# Mutating a minibinder against a phasin domain protein

The target is a phasin domain-containing protein from Syntrophus sp.

Target sequence: MDSKFMGKQMLQYNKTSFEKSFSTMVNMQNNAEKMFQFWLHQTKGFPEEGRNFMFEWIDFYKKLRDDYKTSVDEGYRKMEEFLSGDHKEV

Starting binder: GKHERLLLGTSSVFEIMFAIAIAIRKNGSKDAIEVAIEVVKQFRDQMKEVIEEVFDKDEAEDAIDKLDKPDDAFIKFLKKERDNQ

Computed backbone of the complex, before any changes:
Amino acid sequence: MDSKFMGKQMLQYNKTSFEKSFSTMVNMQNNAEKMFQFWLHQTKGFPEEGRNFMFEWIDFYKKLRDDYKTSVDEGYRKMEEFLSGDHKEV
Amino acid sequence: GKHERLLLGTSSVFEIMFAIAIAIRKNGSKDAIEVAIEVVKQFRDQMKEVIEEVFDKDEAEDAIDKLDKPDDAFIKFLKKERDNQ
């Protein structure tokens, strides 16, 4: 087993581990958001202006999370391409 | 590591939102809303540090610039609610 093969296996393990953790956290956050939306919808006295600011704030951090995931995915893709490249010409 | 800081940070936004909504909905004291304002400020400062750690320089600067405007608007709303209590 050469070092590039071991590197590919370690990278794939690391990538899968990240994807599992990220997906679990996204699912938890989506459930929390649904519960929050339901709670606010049942709360007739809550200021509408406040609802708008709260969801804008939530949406910013959701976009930040998703942008980070995209950046990490691109990093894994570049590392996978590097490890698949043939730098050994002999 | 920085993945955990980002994931925990973005998850904390929902817990903070519940706490703030409860403080406003339940006729929370001026003190409770004042604590909420400080929590939003502290969370913003912590997330700026996380953004600088996990994104490249240009992406981090752009995200931080975009963050200040909605957080300032939200803090202004909270101050208005505090003063109405």

All structures and binding changes here are computed predictions, not lab measurements.

## Around the target's W39 and Y68

Given F to L at position 18 and F to I at position 74, the model would expect essentially unaltered binding. In the binder's first helix, L18 keeps the target's W39 but lets go of M35 and F36. In the third helix, I74 touches the same F53, M54 and W57 as before. Aliphatic side chains seem adequate on these greasy patches, but the starting design remains the baseline.

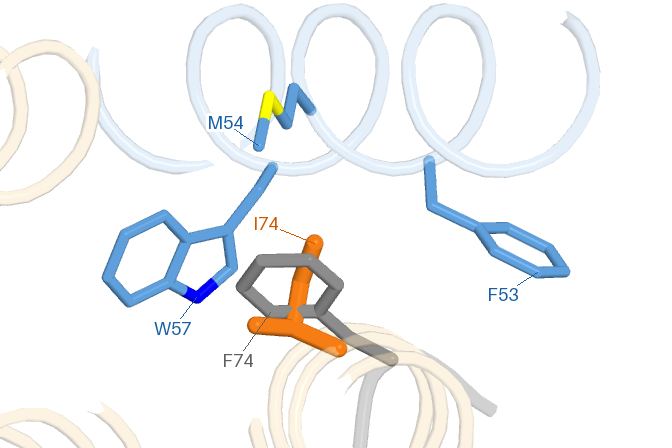
F to I at position 74 beside the target's F53, M54 and W57, with the old side chain gray, the new one orange and target residues blue. Only one of the repeated predictions is pictured each time, with dashes for its possible hydrogen bonds; a bond that most other predictions lack is treated as absent in the text.

With L to D at position 6 and V to I at position 54, the binder is expected to bind less tightly. Both original residues rest against the target's Y68, and the model cannot place the mutant with confidence. Burying a charge against that ring could be costly, though the two mutations cannot be judged separately.

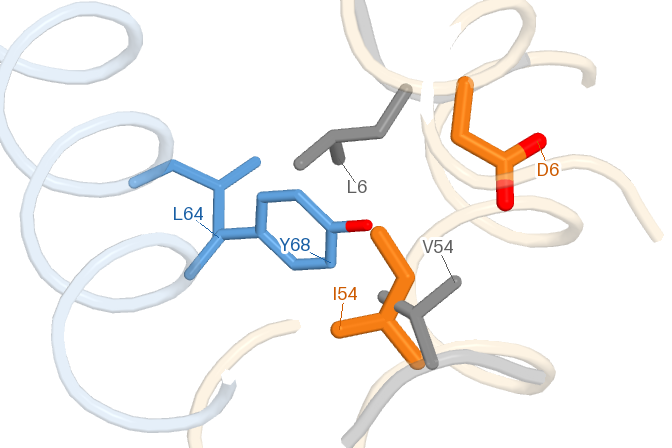
V to I at position 54 and L to D at position 6, with the target's L64 and Y68.

## The face around the target's W57 and Y61

With P to H at position 70, the modelled binder appears to bind the target more tightly. The proline, in the third helix, had no lasting contact. Histidine lies against the target's F53, E56 and W57, and hydrogen bonds to E56 and the backbone of F53. A ring that can both pack and hydrogen bond plausibly suits this partly polar patch. This mutant becomes the baseline.

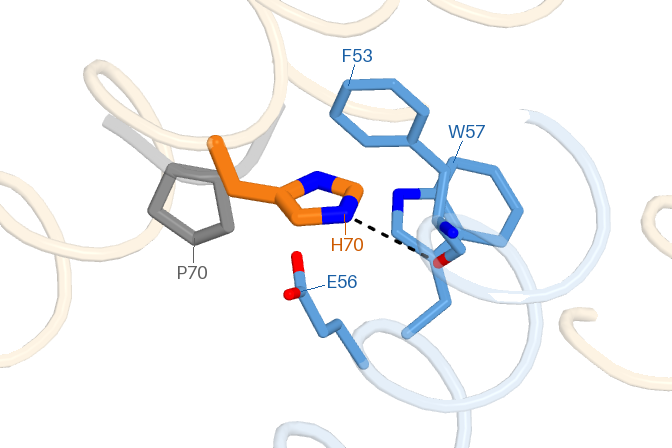
P to H at position 70, with the target's F53, E56 and W57.

Given V to I at position 13 and A to L at position 73, the model would expect much the same binding. The binder's residue 13 still meets the target's W57 and Y61, and residue 73 still meets F53. The larger side chains find no new partners, and neither is kept.

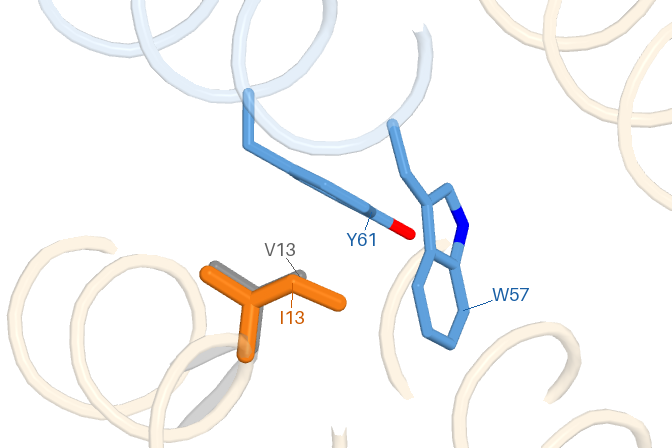
V to I at position 13, with the target's W57 and Y61.

With T to W at position 10 and I to L at position 24, binding is expected to weaken. The binder's T10 hydrogen bonds to the target's Q29 and touches Y61. Tryptophan spreads across M25, Y61, L64, R65 and Y68, retaining a backbone hydrogen bond to Q29, while L24 stays on the target's F46. However, the binder's S11 loses its own bond to Q29, so the big ring may gain surface at its neighbors' expense.

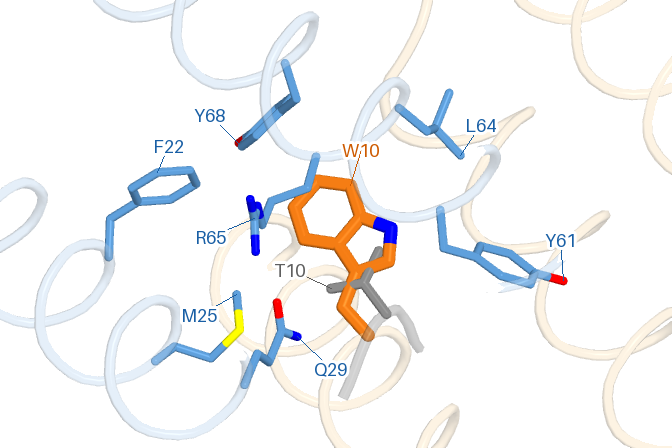
T to W at position 10, with target residues including M25, Q29, Y61 and Y68.

With T to N at position 10 and F to G at position 14, the binder appears, in the prediction, to bind far less tightly. No reliable binding arrangement emerges. The binder's F14 had covered the target's Q29, A32, E33 and I58. Glycine removes that packing and tends to destabilize helices, a likely cause, although N10 may contribute.

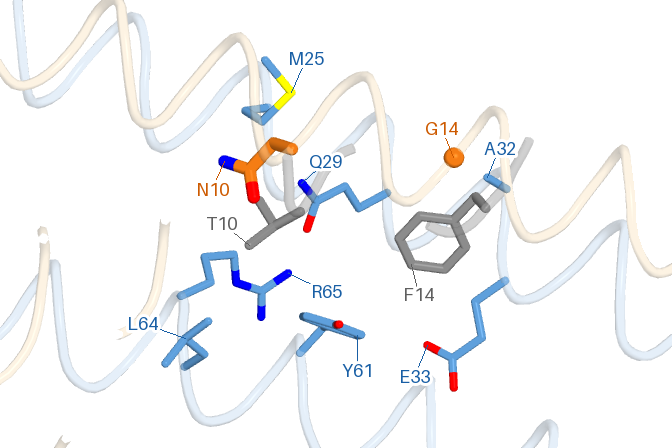
F to G at position 14 and T to N at position 10, laid onto the earlier design's pose near the target's Q29, A32, E33 and Y61.

Given F to L at position 43, the model would expect diminished binding. This second-helix residue touches the target's W57 and Y61 both before and after, so the contacts offer little explanation. A flat ring may fit these aromatic neighbors better than a branched chain. The baseline stands.

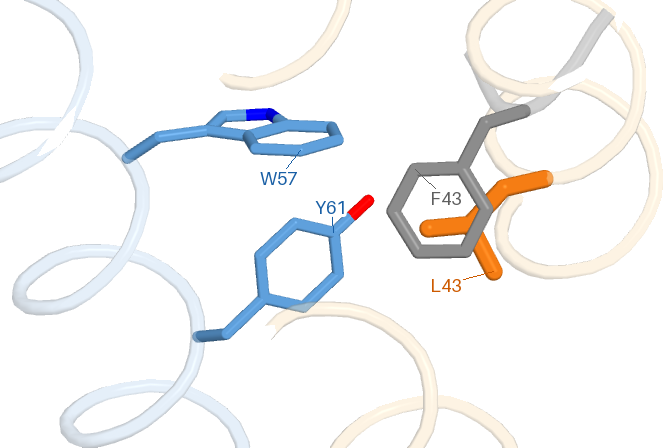
F to L at position 43, with the target's W57 and Y61.

## The target's L64, D67 and Y68

With V to L at position 54 and A to K at position 63, the binder is expected to bind more tightly. L54 remains on the target's Y68. The binder's A63 only grazed F60, whereas lysine lies along the target's L64 and forms a salt bridge with D67. Its greasy stem and charged tip suit that pair, though either mutation could supply the gain. Both enter the baseline.

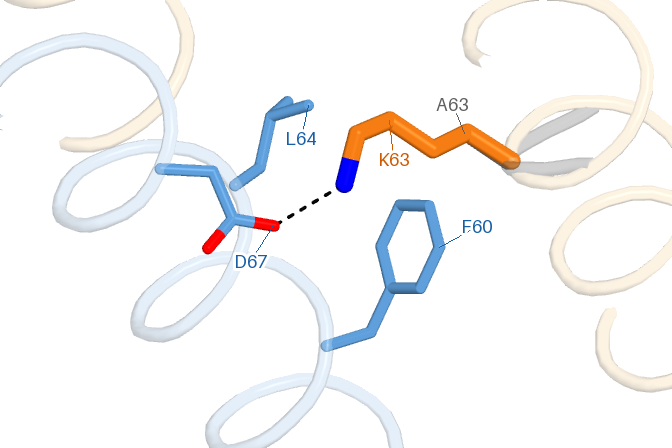
A to K at position 63, with the target's F60, L64 and D67.

With H to L at position 3 and F to M at position 55, the modelled binder appears to hold the target less tightly. The binder's H3 touches the target's F18 and Y68, but leucine keeps only F18. In the binder's loop, F55 spans the target's L64, D67 and Y68, but methionine keeps only L64. Both positions give up a ring and leave Y68, which may explain the decline.

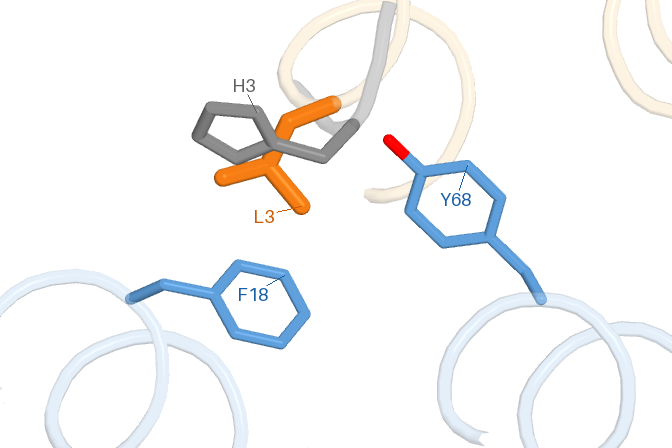
H to L at position 3, with the target's F18 and Y68.

## Around the target's F36 and W39

Given M to A at position 17 and F to H at position 43, the model would expect improved binding. The binder's A17 retains the target's F36 and M54, H43 retains Y61, and both release W57. Meanwhile the binder's T10 gains contact with R65, and S11 packs against Q29. Perhaps less bulk lets the first helix settle more snugly, but neither mutation is tested alone. This is the new baseline.

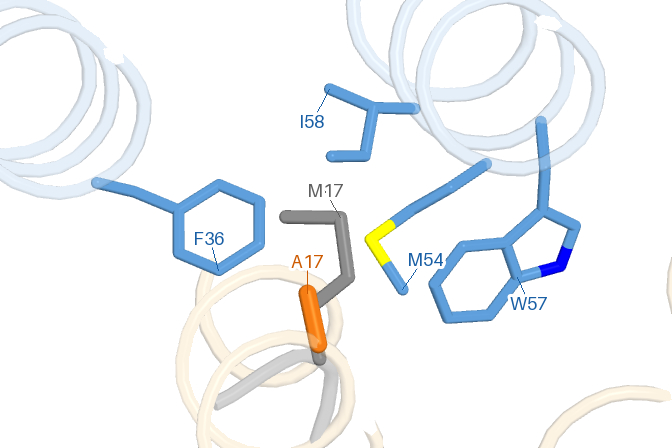
M to A at position 17, with the target's F36, M54, W57 and I58.

With F to S at position 18 and H to L at position 43, the binder is expected to bind more weakly. The binder's F18 rested on the target's F36 and W39, which the small, polar serine hardly reaches. L43 still touches Y61. Lost hydrophobic cover is a reasonable explanation, but leucine at position 43 already fared worse on its own, so both may matter.

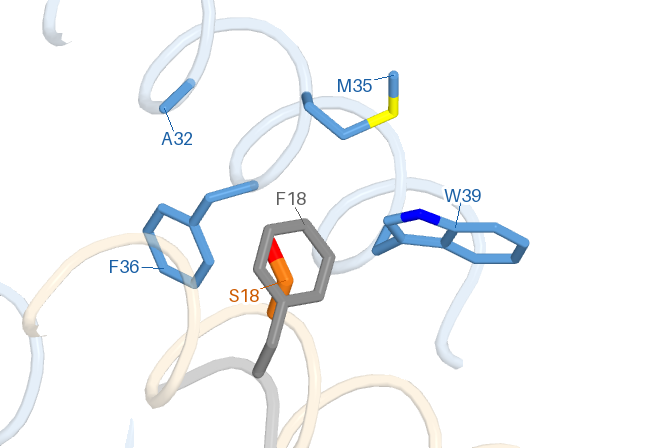
F to S at position 18, with the target's A32, M35, F36 and W39.

With I to A at position 24 and F to M at position 55, the predicted binding appears far weaker. A24 still touches the target's F46, but the binder's nearby A21 loses F36 and F46. M55 keeps the target's L64 and Y68 while dropping D67. Shrinking residue 24 may loosen that end of the first helix, although M55 has now featured in another unfavorable pair. Neither is kept.

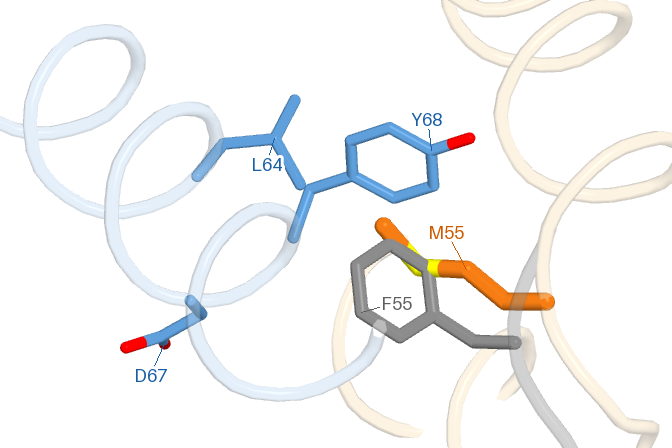
F to M at position 55, with the target's L64, D67 and Y68.

Given L to H at position 6 and F to W at position 14, the model would expect greatly diminished binding. The binder's L6 lay against the target's L64 and Y68, where histidine finds no stable contact. W14 keeps Q29, A32, E33 and I58 and adds K62. Losing the greasy residue at position 6 looks the likelier cause, but crowding by tryptophan remains possible.

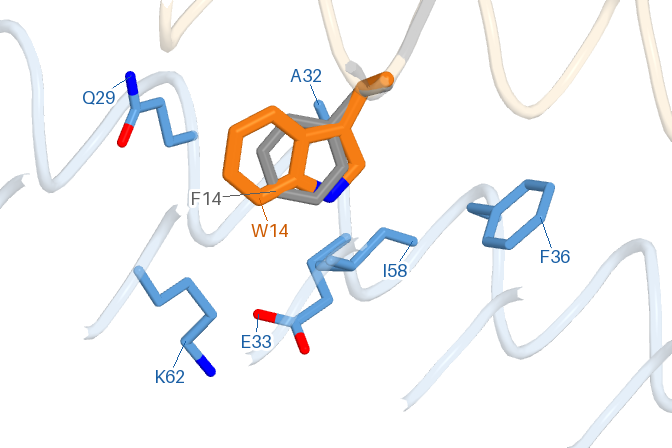
F to W at position 14, with target residues including Q29, A32, E33, I58 and K62.

## Along the binder's third helix

With K to E at position 63 and E to D at position 81, the binder is expected to bind about as tightly. E63 still packs on the target's L64 and D67, but a close pair of negative charges replaces the salt bridge. Residue 81 goes from brushing the target's P47 to no lasting contact. The bridge therefore seems dispensable, and the earlier gain may have come from packing here or from L54. The baseline keeps K63 and E81.

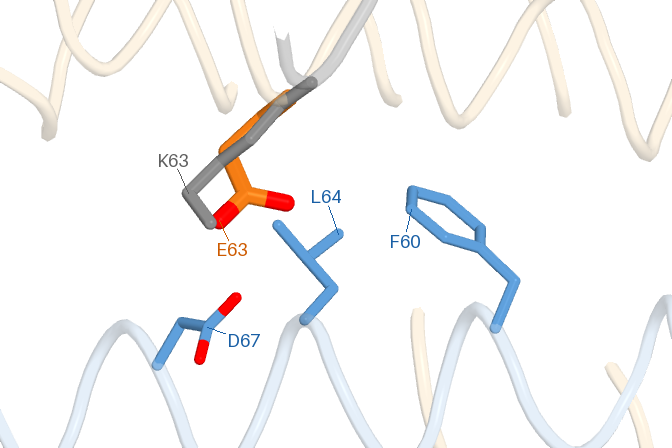
K to E at position 63, with the target's F60, L64 and D67.

With L to I at position 67 and K to E at position 80, the modelled binder appears to bind less tightly. The binder's L67 touches the target's F60 and Y61, while isoleucine reaches only F60. Reversing the charge at position 80 removes a salt bridge to the target's E49. Either loss could account for the result.

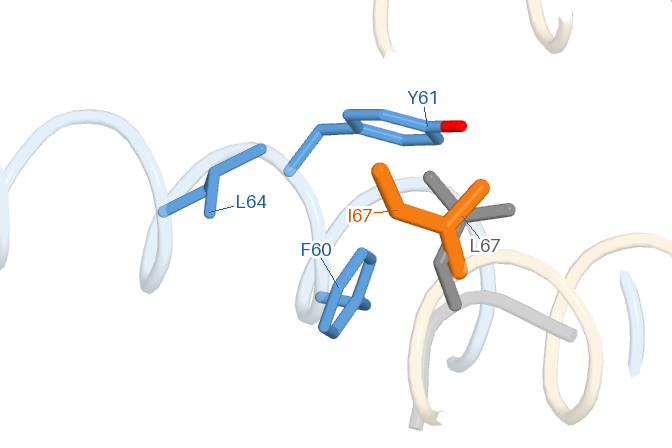
L to I at position 67, with the target's F60, Y61 and L64.

## Along the binder's first helix

Given A to V at position 17 and E to D at position 81, the model would expect reduced binding. Valine keeps the target's F36 but trades M54 for W57 and I58, and the binder's L7, T10 and S11 lose packing. D81 again has no lasting partner and was part of a neutral pair, so suspicion falls on valine, whose branching may nudge the helix out of place.

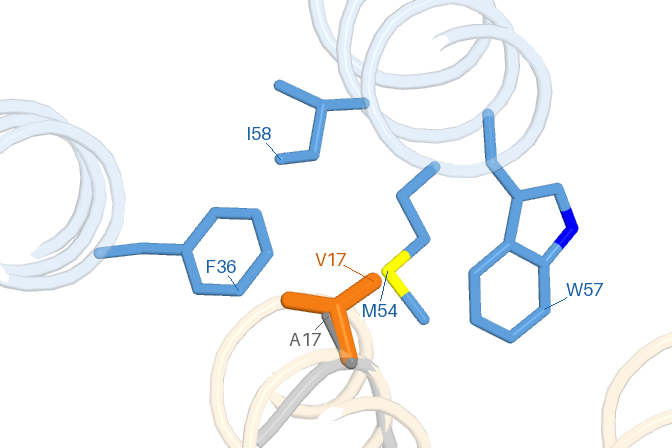
A to V at position 17, with the target's F36, M54, W57 and I58.

With T to Q at position 10 and H to W at position 70, the binder is expected to bind far less tightly. Q10 preserves threonine's contacts with the target's Q29, Y61 and R65 and adds a hydrogen bond to the Y61 backbone. H70, which by now rests on the target's F60, gives way to a tryptophan on F53, E56 and W57. Despite these additions, the binder's S11 loses its bond to Q29, as it did with W10. A longer residue 10 may disturb it, though W70 could also be responsible.

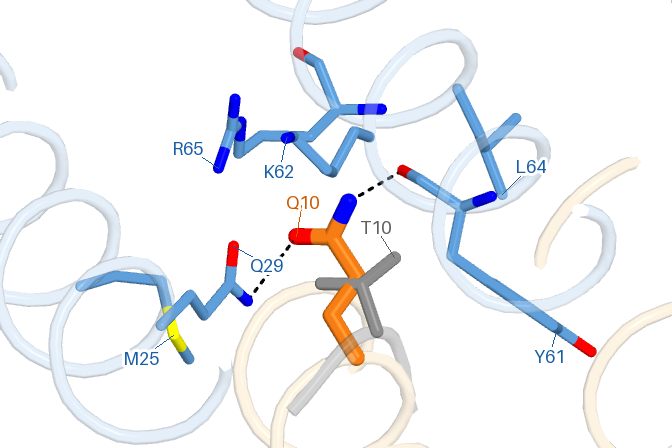
T to Q at position 10, with target residues including Q29, Y61 and R65.

With S to D at position 11 and E to D at position 81, the binder appears, in the model, to bind much more weakly. The binder's S11 packs against and hydrogen bonds to the target's Q29, whereas aspartate only skims M25 and Q29. With D81 still lacking a steady partner, the likelier cause is replacing a well-placed hydroxyl with a charge. The baseline stands.

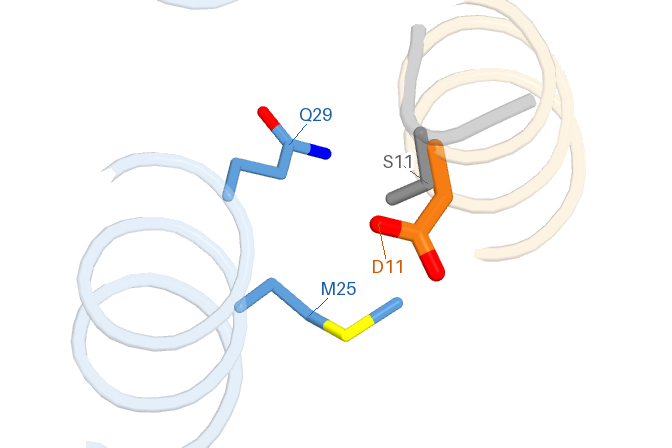
S to D at position 11, with the target's M25 and Q29.

Given R to V at position 25, the model would expect stronger binding. The binder's arginine touched T43 in the target's loop without forming a salt bridge. Valine keeps T43 and adds F46, so a compact hydrophobic side chain seems to suit this spot better than a long charged one. The mutation joins the baseline.

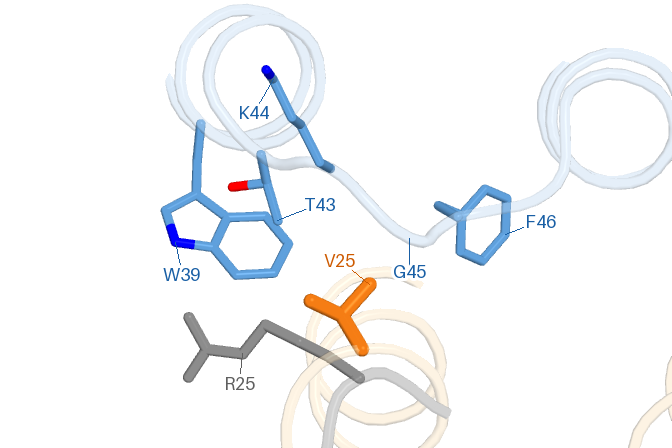
R to V at position 25, with target residues including W39, T43 and F46.

## What this target wants from a binder

That mutant is the best design overall, with a confidently modelled interface and predicted binding far better than the start. It carries A17, V25, H43, L54, K63 and H70.

Final binder: GKHERLLLGTSSVFEIAFAIAIAIVKNGSKDAIEVAIEVVKQHRDQMKEVIEELFDKDEAEDKIDKLDKHDDAFIKFLKKERDNQ

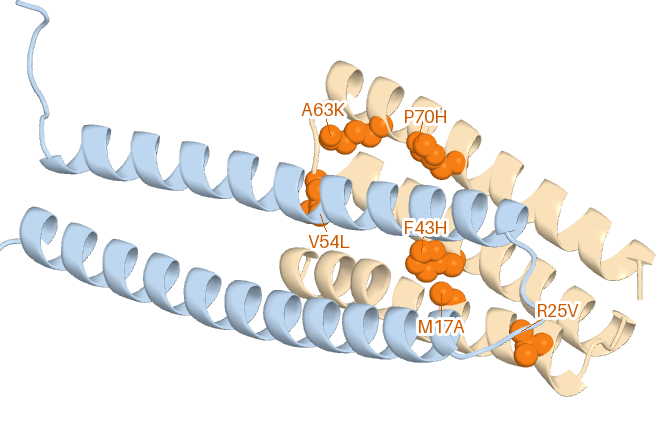
The final complex, with the target pale blue, the binder pale orange and side chains that differ from the start as orange spheres.

The predictions favor broad hydrophobic coverage, led by the binder's first helix. Its L6 covers the target's L64 and Y68, and F14 sits between Q29 and I58. Position 18 suits a sizeable hydrophobic residue against the target's W39, while the binder's I24 and V25 meet F46. Small residues are favored in between: the binder's T10 and S11 hydrogen bond to the target's Q29, and A17 fits against F36 and M54.

Elsewhere, the favored designs have rings at binder positions 3 and 55 against the target's Y68, and at position 43 against Y61. The binder's L67 covers the target's F60 and Y61, and F74 and F77 lie around F53. Histidine is preferred to proline at binder position 70, although its early hydrogen bonds do not persist. The binder's K80 pairs with the target's E49, while the charge at binder position 63 seems to matter little.

The predictions argue against polar residues at binder position 6, larger ones at 10, glycine or tryptophan at 14, aspartate at 11, serine at 18, leucine at 43 and methionine at 55. Most of these were tested only in pairs, so individual blame is uncertain. Extra contacts are no guarantee of better predicted binding, especially when neighboring residues lose theirs.